Interviewer: The target is a Streptomyces response regulator receiver domain: MHDVLLVEDDDVIRTATSLGLADHGYRVTAAADGLEGLRLFRESAPDIALLDVMLPGLDGVSLAGRIRAESGVPVLLMSARSDPVDVVLGLEAGADDYVTKPYDVGVLVARVRALC

The starting nanobody, numbered sequentially rather than by an antibody scheme, is: QVQLVESGGGSVQAGGSLRLSCVASGDISSFNTVGWFRQAPGKEREGVAALIIAADYEYYADSVKGRFTVSLDNAKNTVYLQMNSLKPEDTALYYCAALKRPVYVLLKPEDFDYWGQGTQVTVSA

Computed backbone of the complex, before any changes:
């Protein structure tokens, strides 16, 4: 079983995504902001991190950089279509891939499988 | 520190109903998930139902779907398992379990941190 860290500030999206991944056999640790995400990353040592770009506190690009500084764990960014500059900055900071919101949970699962 | 106590088990004939209770010594709303598991003699412990409190979401094993209902009473610090249309194959020791971490898993006993002692349910033909 693979452990997933999901960092997403929208309660509805965070819940739906967490349940969708869990239904596909993943163990999902979920955080509502970037600082909580960093703390849970360190505590749970996940196999992959899924980070919303727009997060309160520590933003997703900065969080990706922090995680890369500590680990080679795959990082996938979740971004709104309107944020191409943030995607570039996130990939330069160390993210491995991205998906645009809104996303199909099945597509997200496929990308998670590819990076694991 | 955290204790879970099950009650409500007993003997019932097939087609009958029972309601199990799981009372927590601490604040039950602080758990991410409360789950019900069962173990028949000689079998592995299996998941029955879960209430993901953080998501207000109910999950059921296929074998009990439509017959069992899980619910929360915050004021009484209690999670219930209403079991209707009971069958002899529902006979087992039923456990309440809880998970505090913000972790989403579906009915895997190895992911749960706190366990009750169990309450016996016996369904006769």
């Amino acid at each position: 079983m693979h452990d997933v860290l999901l960092v997403e500030d929208d309660d509805v999206i965070r819940t739906a995504t967490s349940l969708g991944l869990a239904d596909h056999g993943y163990r999902v640790t979920a955080a509502a902001d970037g600082l909580e995400g960093l703390r849970l990353f360190r505590e749970s040592a996940p196999d992959i991190a899924l980070l919303d770009v727009m997060l309160p506190g520590l933003d997703g690009v900065s969080l990706a950089g922090r995680i890369r500084a500590e680990s080679g764990v795959p990082v996938l960014l979740m971004s709104a279509r309107s944020d191409p500059v943030d995607v570039v900055l996130g990939l330069e900071a160390g993210a491995d891939d991205y998906v645009t919101k809104p996303y199909d949970v099945g597509v997200l699962v496929a990308r998670v499988r590819a990076l694991c | 520190q955290v204790q879970l106590v099950e009650s409500g088990g007993g003997s019932v004939q097939a087609g009958g109903s029972l309601r199990l209770s799981c009372v927590a010594s601490g604040d039950i709303s602080s758990f991410n998930t409360v789950g019900w598991f069962r173990q028949a003699p000689g079998k592995e412990r299996e998941g029955v139902a879960a209430l993901i409190i953080a998501a207000d979401y109910e999950y059921y094993a296929d074998s009990v779907k439509g017959r069992f209902t899980v619910s929360l009473d915050n004021a009484k610090n209690t999670v219930y398992l209403q079991m209707n249309s009971l069958k002899p194959e529902d006979t087992a020791l039923y456990y309440c379990a809880a998970l505090k971490r913000p972790v989403y898993v579906l009915l895997k006993p190895e992911d749960f941190d706190y366990w009750g002692q169990g309450t016996q349910v016996t369904v006769s033909a």

Where do they meet?

Designer: Along a target helix running through D11 to A22, and the neighbouring strand, R27 to A31. The binder's CDR2 touches the helix, while CDR3 reaches both, with P102 and Y104 hydrogen-bonding backbone to backbone with the strand. All structures and binding effects here are computed estimates, unconfirmed by experiment.

Interviewer: Would V105I/D111E be preferred over the starting sequence?

Designer: No, the parent sequence is predicted to bind far better. Binder V105 rests against target R27, and D111 forms a salt bridge with it. Both replacements keep their chemistry but add a carbon, and no reliable pose emerges. Crowding is plausible, though neither can be blamed individually.

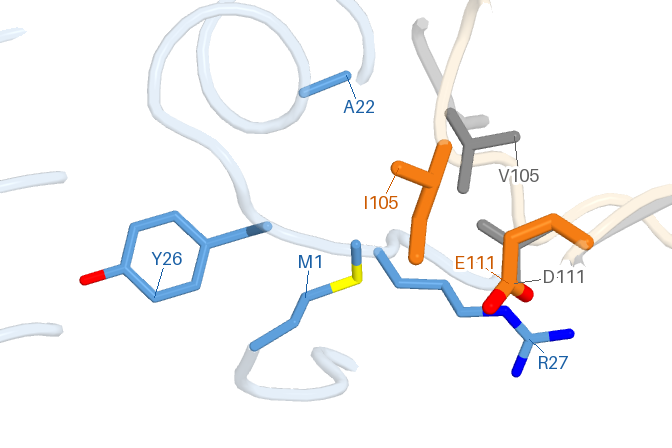
V105I/D111E overlaid on the parent pose near M1, A22, Y26 and R27, with old side chains gray, new ones orange and target residues blue. Only one of the repeated predictions is pictured each time, with dashes for its possible hydrogen bonds; only those that persist from model to model count as bonds in the text.

Interviewer: Does I52M/P102F hurt or help?

Designer: It hurts predicted binding. Binder I52 only grazes target L19, while P102 bonds to A30 and touches L40. The mutant's placement is uncertain. Losing proline may loosen CDR3, but the methionine could also matter.

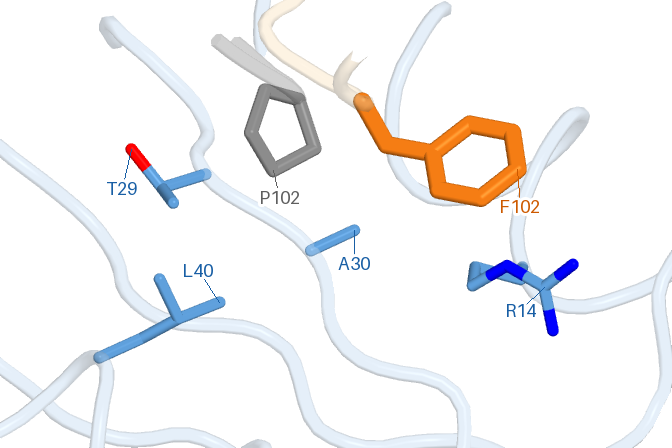
P102F with target R14, T29, A30 and L40.

Interviewer: Is Y57S a tighter or looser binder?

Designer: Looser, by prediction, with no dependable pose. The binder's tyrosine covers target L19, and a small, polar serine probably leaves that hydrophobic side chain exposed.

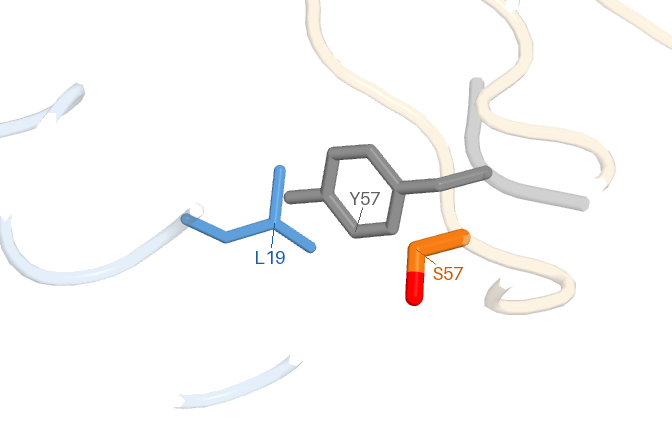
Y57S beside target L19.

Interviewer: Does L107I outperform the parent sequence?

Designer: No, it is expected to underperform badly. Binder L107 has no consistent target contact, so contacts don't explain why the mutant finds no settled position. Branching nearer the backbone might disturb CDR3's shape.

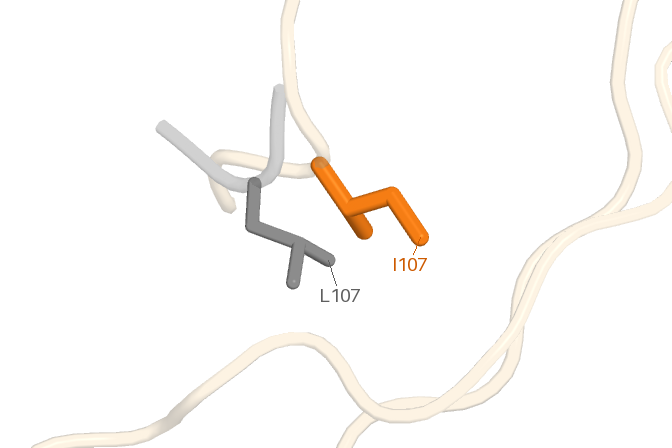
L107I, with no target residue near enough to draw.

Interviewer: Your verdict on V103E/D111M?

Designer: Much looser in the model, with no clear docking. Binder V103 lies against target R27 and T29. Glutamate puts a charge there, while methionine cannot keep D111's salt bridge. If the new acid pairs with R27, it apparently doesn't compensate.

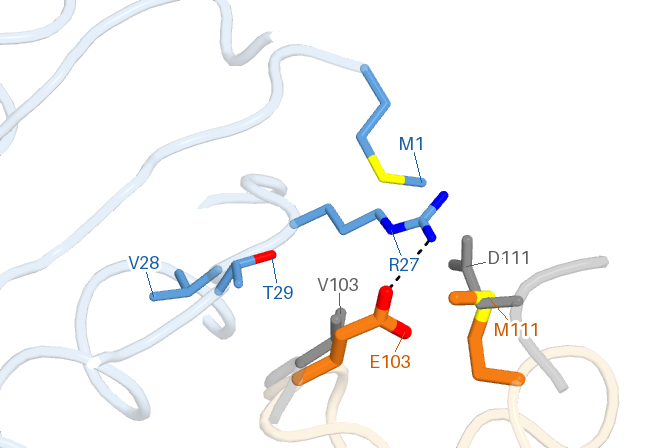
V103E/D111M with target M1, R27, V28 and T29.

Interviewer: Would Y57I be preferred?

Designer: No, predictions strongly favor the parent sequence, and the mutant's pose is unresolved. Isoleucine is hydrophobic, so with the serine result, this suggests that covering target L19 takes tyrosine's reach or flat ring.

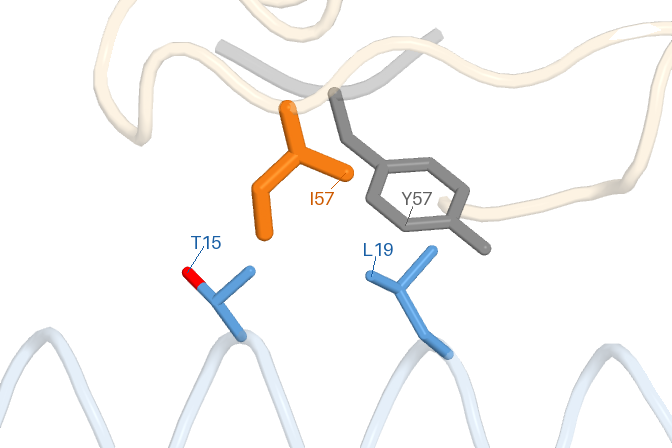
Y57I near target T15 and L19.

Interviewer: Does P102Y help or hurt?

Designer: It hurts predicted binding severely. The proline's bond to target A30 and contact with L40 give way to an uncertain placement. Perhaps this version of the loop depends on proline's rigidity.

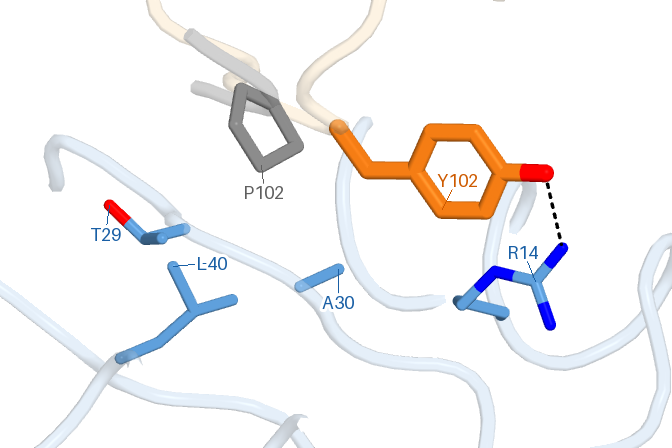
P102Y with target R14, T29, A30 and L40.

Interviewer: Tighter or looser with L106R?

Designer: Far looser, as computed. Binder L106 touches target A22 and D23. Arginine could in principle pair with D23, but no convincing complex appears, suggesting that leucine's nonpolar surface matters more.

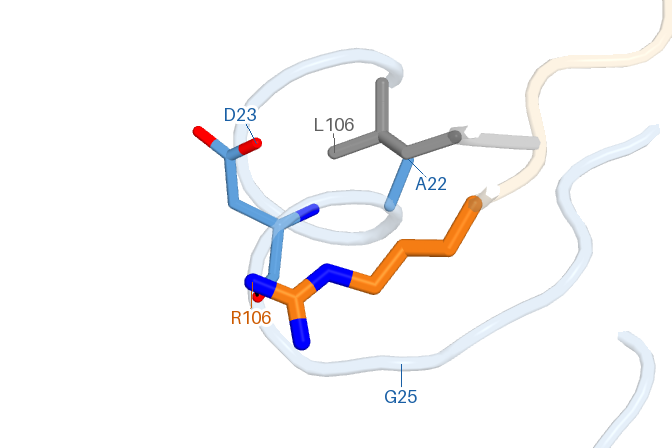
L106R near target A22, D23 and G25.

Interviewer: Does Y57K/Y104F outperform the parent sequence?

Designer: No, it is predicted to fall far short, without a trustworthy pose. Lysine replaces the ring over target L19 with a flexible, charged chain. Binder Y104, which contacts S18 and A30 and bonds to V28, loses only its hydroxyl. Their separate costs are unknown.

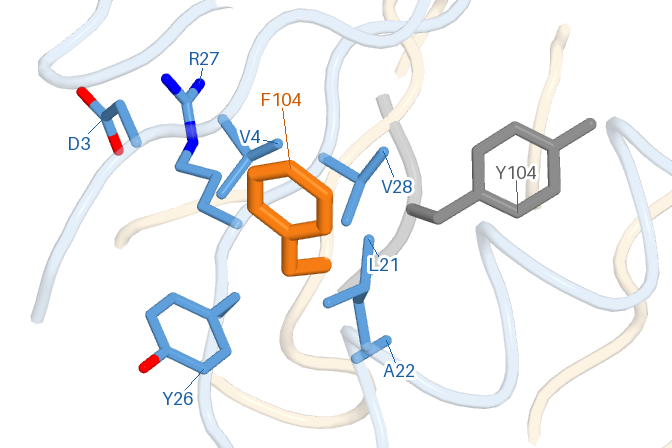
Y104F overlaid on the parent pose, with target D3, V4, L21, A22, Y26, R27 and V28.

Interviewer: And the verdict on I52L/A55Y?

Designer: Much looser predicted binding, and no reliable placement. Binder I52 skims target L19, and A55 sits against T15. Tyrosine may be too bulky there, or the leucine may reshape CDR2.

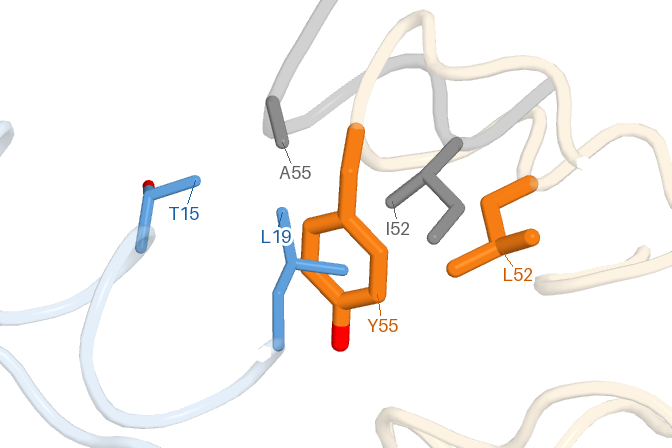
I52L/A55Y near target T15 and L19.

Interviewer: Would V105P be preferred?

Designer: Yes, it is predicted to bind better and becomes the parent sequence. Binder position 105 shifts from target R27 to A22 on the helix. A54 gains contact with D11, Y57 with T15, and P102 with A30. Meanwhile V103 eases off R27, Y104 leaves A30, and positive R101 moves away from positive R27. I infer that proline restrains CDR3 in a shape that seats the binder better.

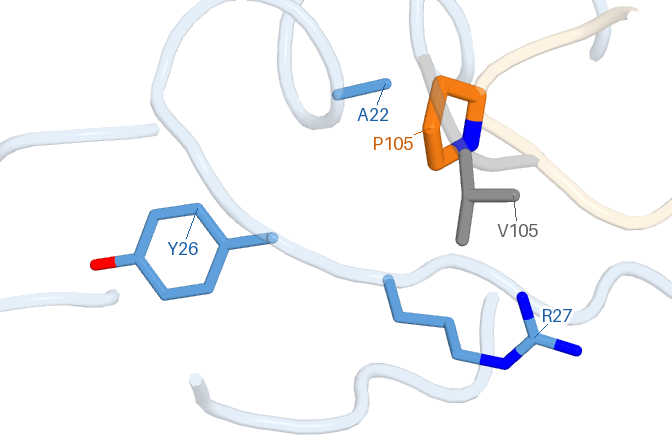
V105P with target A22, Y26 and R27.

Interviewer: Does A55I/P102I hurt or help?

Designer: It helps in the prediction, so both replacements carry forward. Binder I55 keeps target T15 and reaches D11. I102 retains its contact and backbone bond with A30 and adds R14. The larger side chains seem to fill spare room, though neither earns the credit alone. They prevail despite R101 returning near R27 and the loss of three contacts: A54 with D11, Y57 with T15, and L106 with L19.

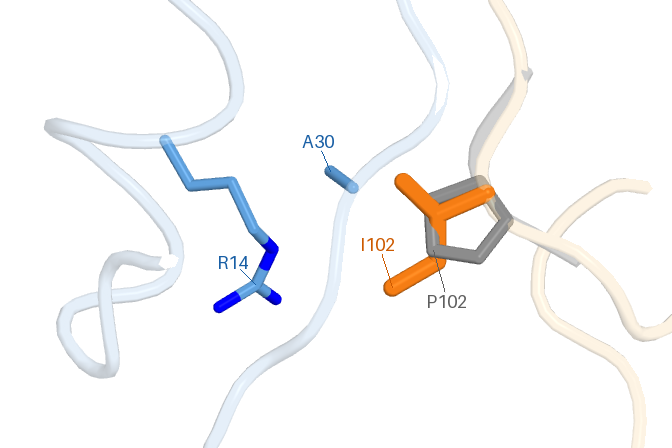
P102I beside target R14 and A30.

Interviewer: Is Y104S tighter or looser?

Designer: Far looser, the model says. Binder Y104 now lies against target S18, L19 and V28, still bonding to V28's backbone. Serine could make that bond but cannot fill the space between helix and strand, which may be why no firm pose remains.

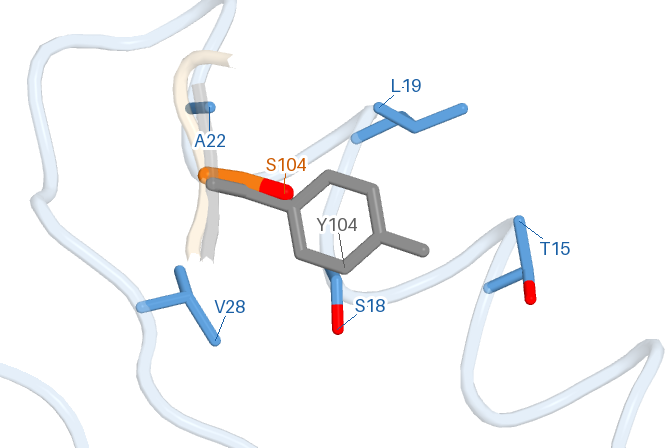
Y104S among target T15, S18, L19, A22 and V28.

Interviewer: Does Y104H outperform the parent sequence?

Designer: No, it is predicted to do far worse, with its position unresolved. Histidine keeps a ring, but a smaller, more polar one, probably a poor partner for target L19 and V28.

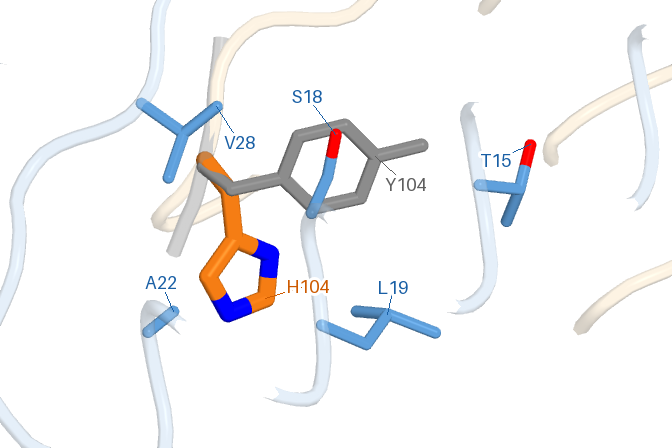
Y104H among target T15, S18, L19, A22 and V28.

Interviewer: Your verdict on L106W?

Designer: Much looser, computationally. Binder L106 only brushes target L19 in this parent sequence, yet tryptophan leaves no credible pose. Like arginine, it may be too large for this part of the loop.

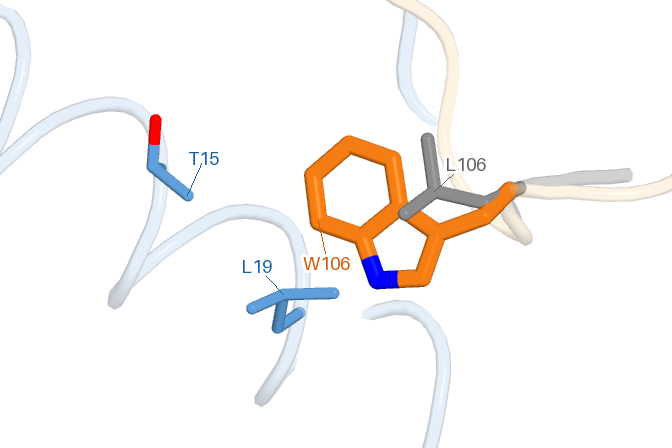
L106W overlaid on the parent pose near target T15 and L19.

Interviewer: Would I102Y be preferred?

Designer: Yes, it is predicted to bind better and becomes the parent sequence. Binder Y102 keeps isoleucine's contacts with target R14 and A30, including the backbone bond, and adds a hydrogen bond to R14. I55 also gains V12, and L106 settles back against L19. The same tyrosine fares badly in the starting sequence, so its value depends on V105P, A55I or both. Possibly P105 supplies the rigidity that P102 otherwise provides.

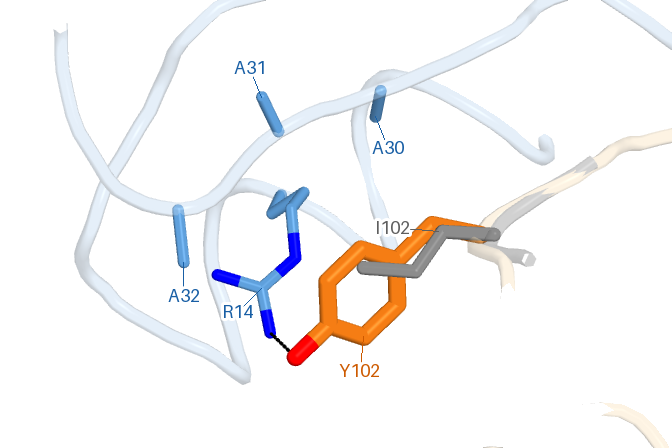
I102Y with target R14, A30, A31 and A32.

Interviewer: Does V103A help or hurt?

Designer: It hurts predicted binding. Binder V103 lightly touches target R27 and V28, and alanine only grazes V28. R101 moves away from R27, so relieving that repulsion is evidently not enough. Valine's preference for an extended backbone may support the strand pairing on either side.

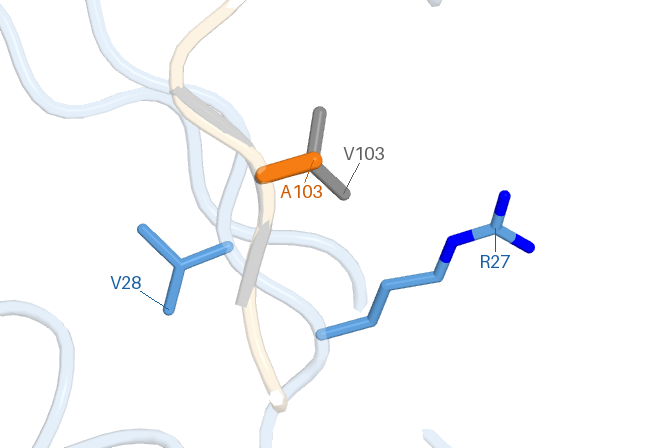
V103A beside target R27 and V28.

Interviewer: Which design comes out best overall?

Designer: The one carrying A55I/P102Y/V105P. It is predicted to bind far better than the start, with a confidently modelled interface: QVQLVESGGGSVQAGGSLRLSCVASGDISSFNTVGWFRQAPGKEREGVAALIIAIDYEYYADSVKGRFTVSLDNAKNTVYLQMNSLKPEDTALYYCAALKRYVYPLLKPEDFDYWGQGTQVTVSA

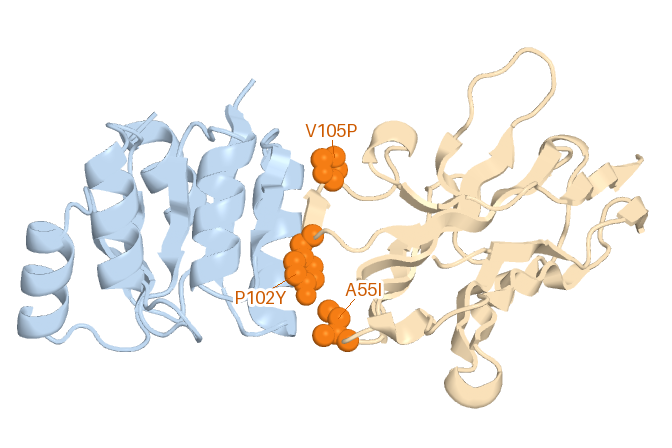
The final complex, target pale blue and binder pale orange, with side chains that differ from the start as orange spheres.

Interviewer: What does this target want from a binder?

Designer: The predictions favor a CDR3 that pairs with the target's strand while covering the adjacent helix. Binder Y102 and Y104 make the backbone bonds to A30 and V28, with valine between them. Y104 supplies a large ring against S18 and L19, and proline at 105 meets A22. Tyrosine at 102 engages R14, but is favored only with P105 and I55 already present.

Around that core, they favor isoleucine at 55 across target D11, V12 and T15, tyrosine at 57 and leucine at 106 against L19, and keeping D111's salt bridge to R27, although D111 is never varied alone. They disfavor smaller side chains at 57, 103 and 104, arginine or tryptophan at 106, and even isoleucine at 107, which may shape the loop from outside the interface.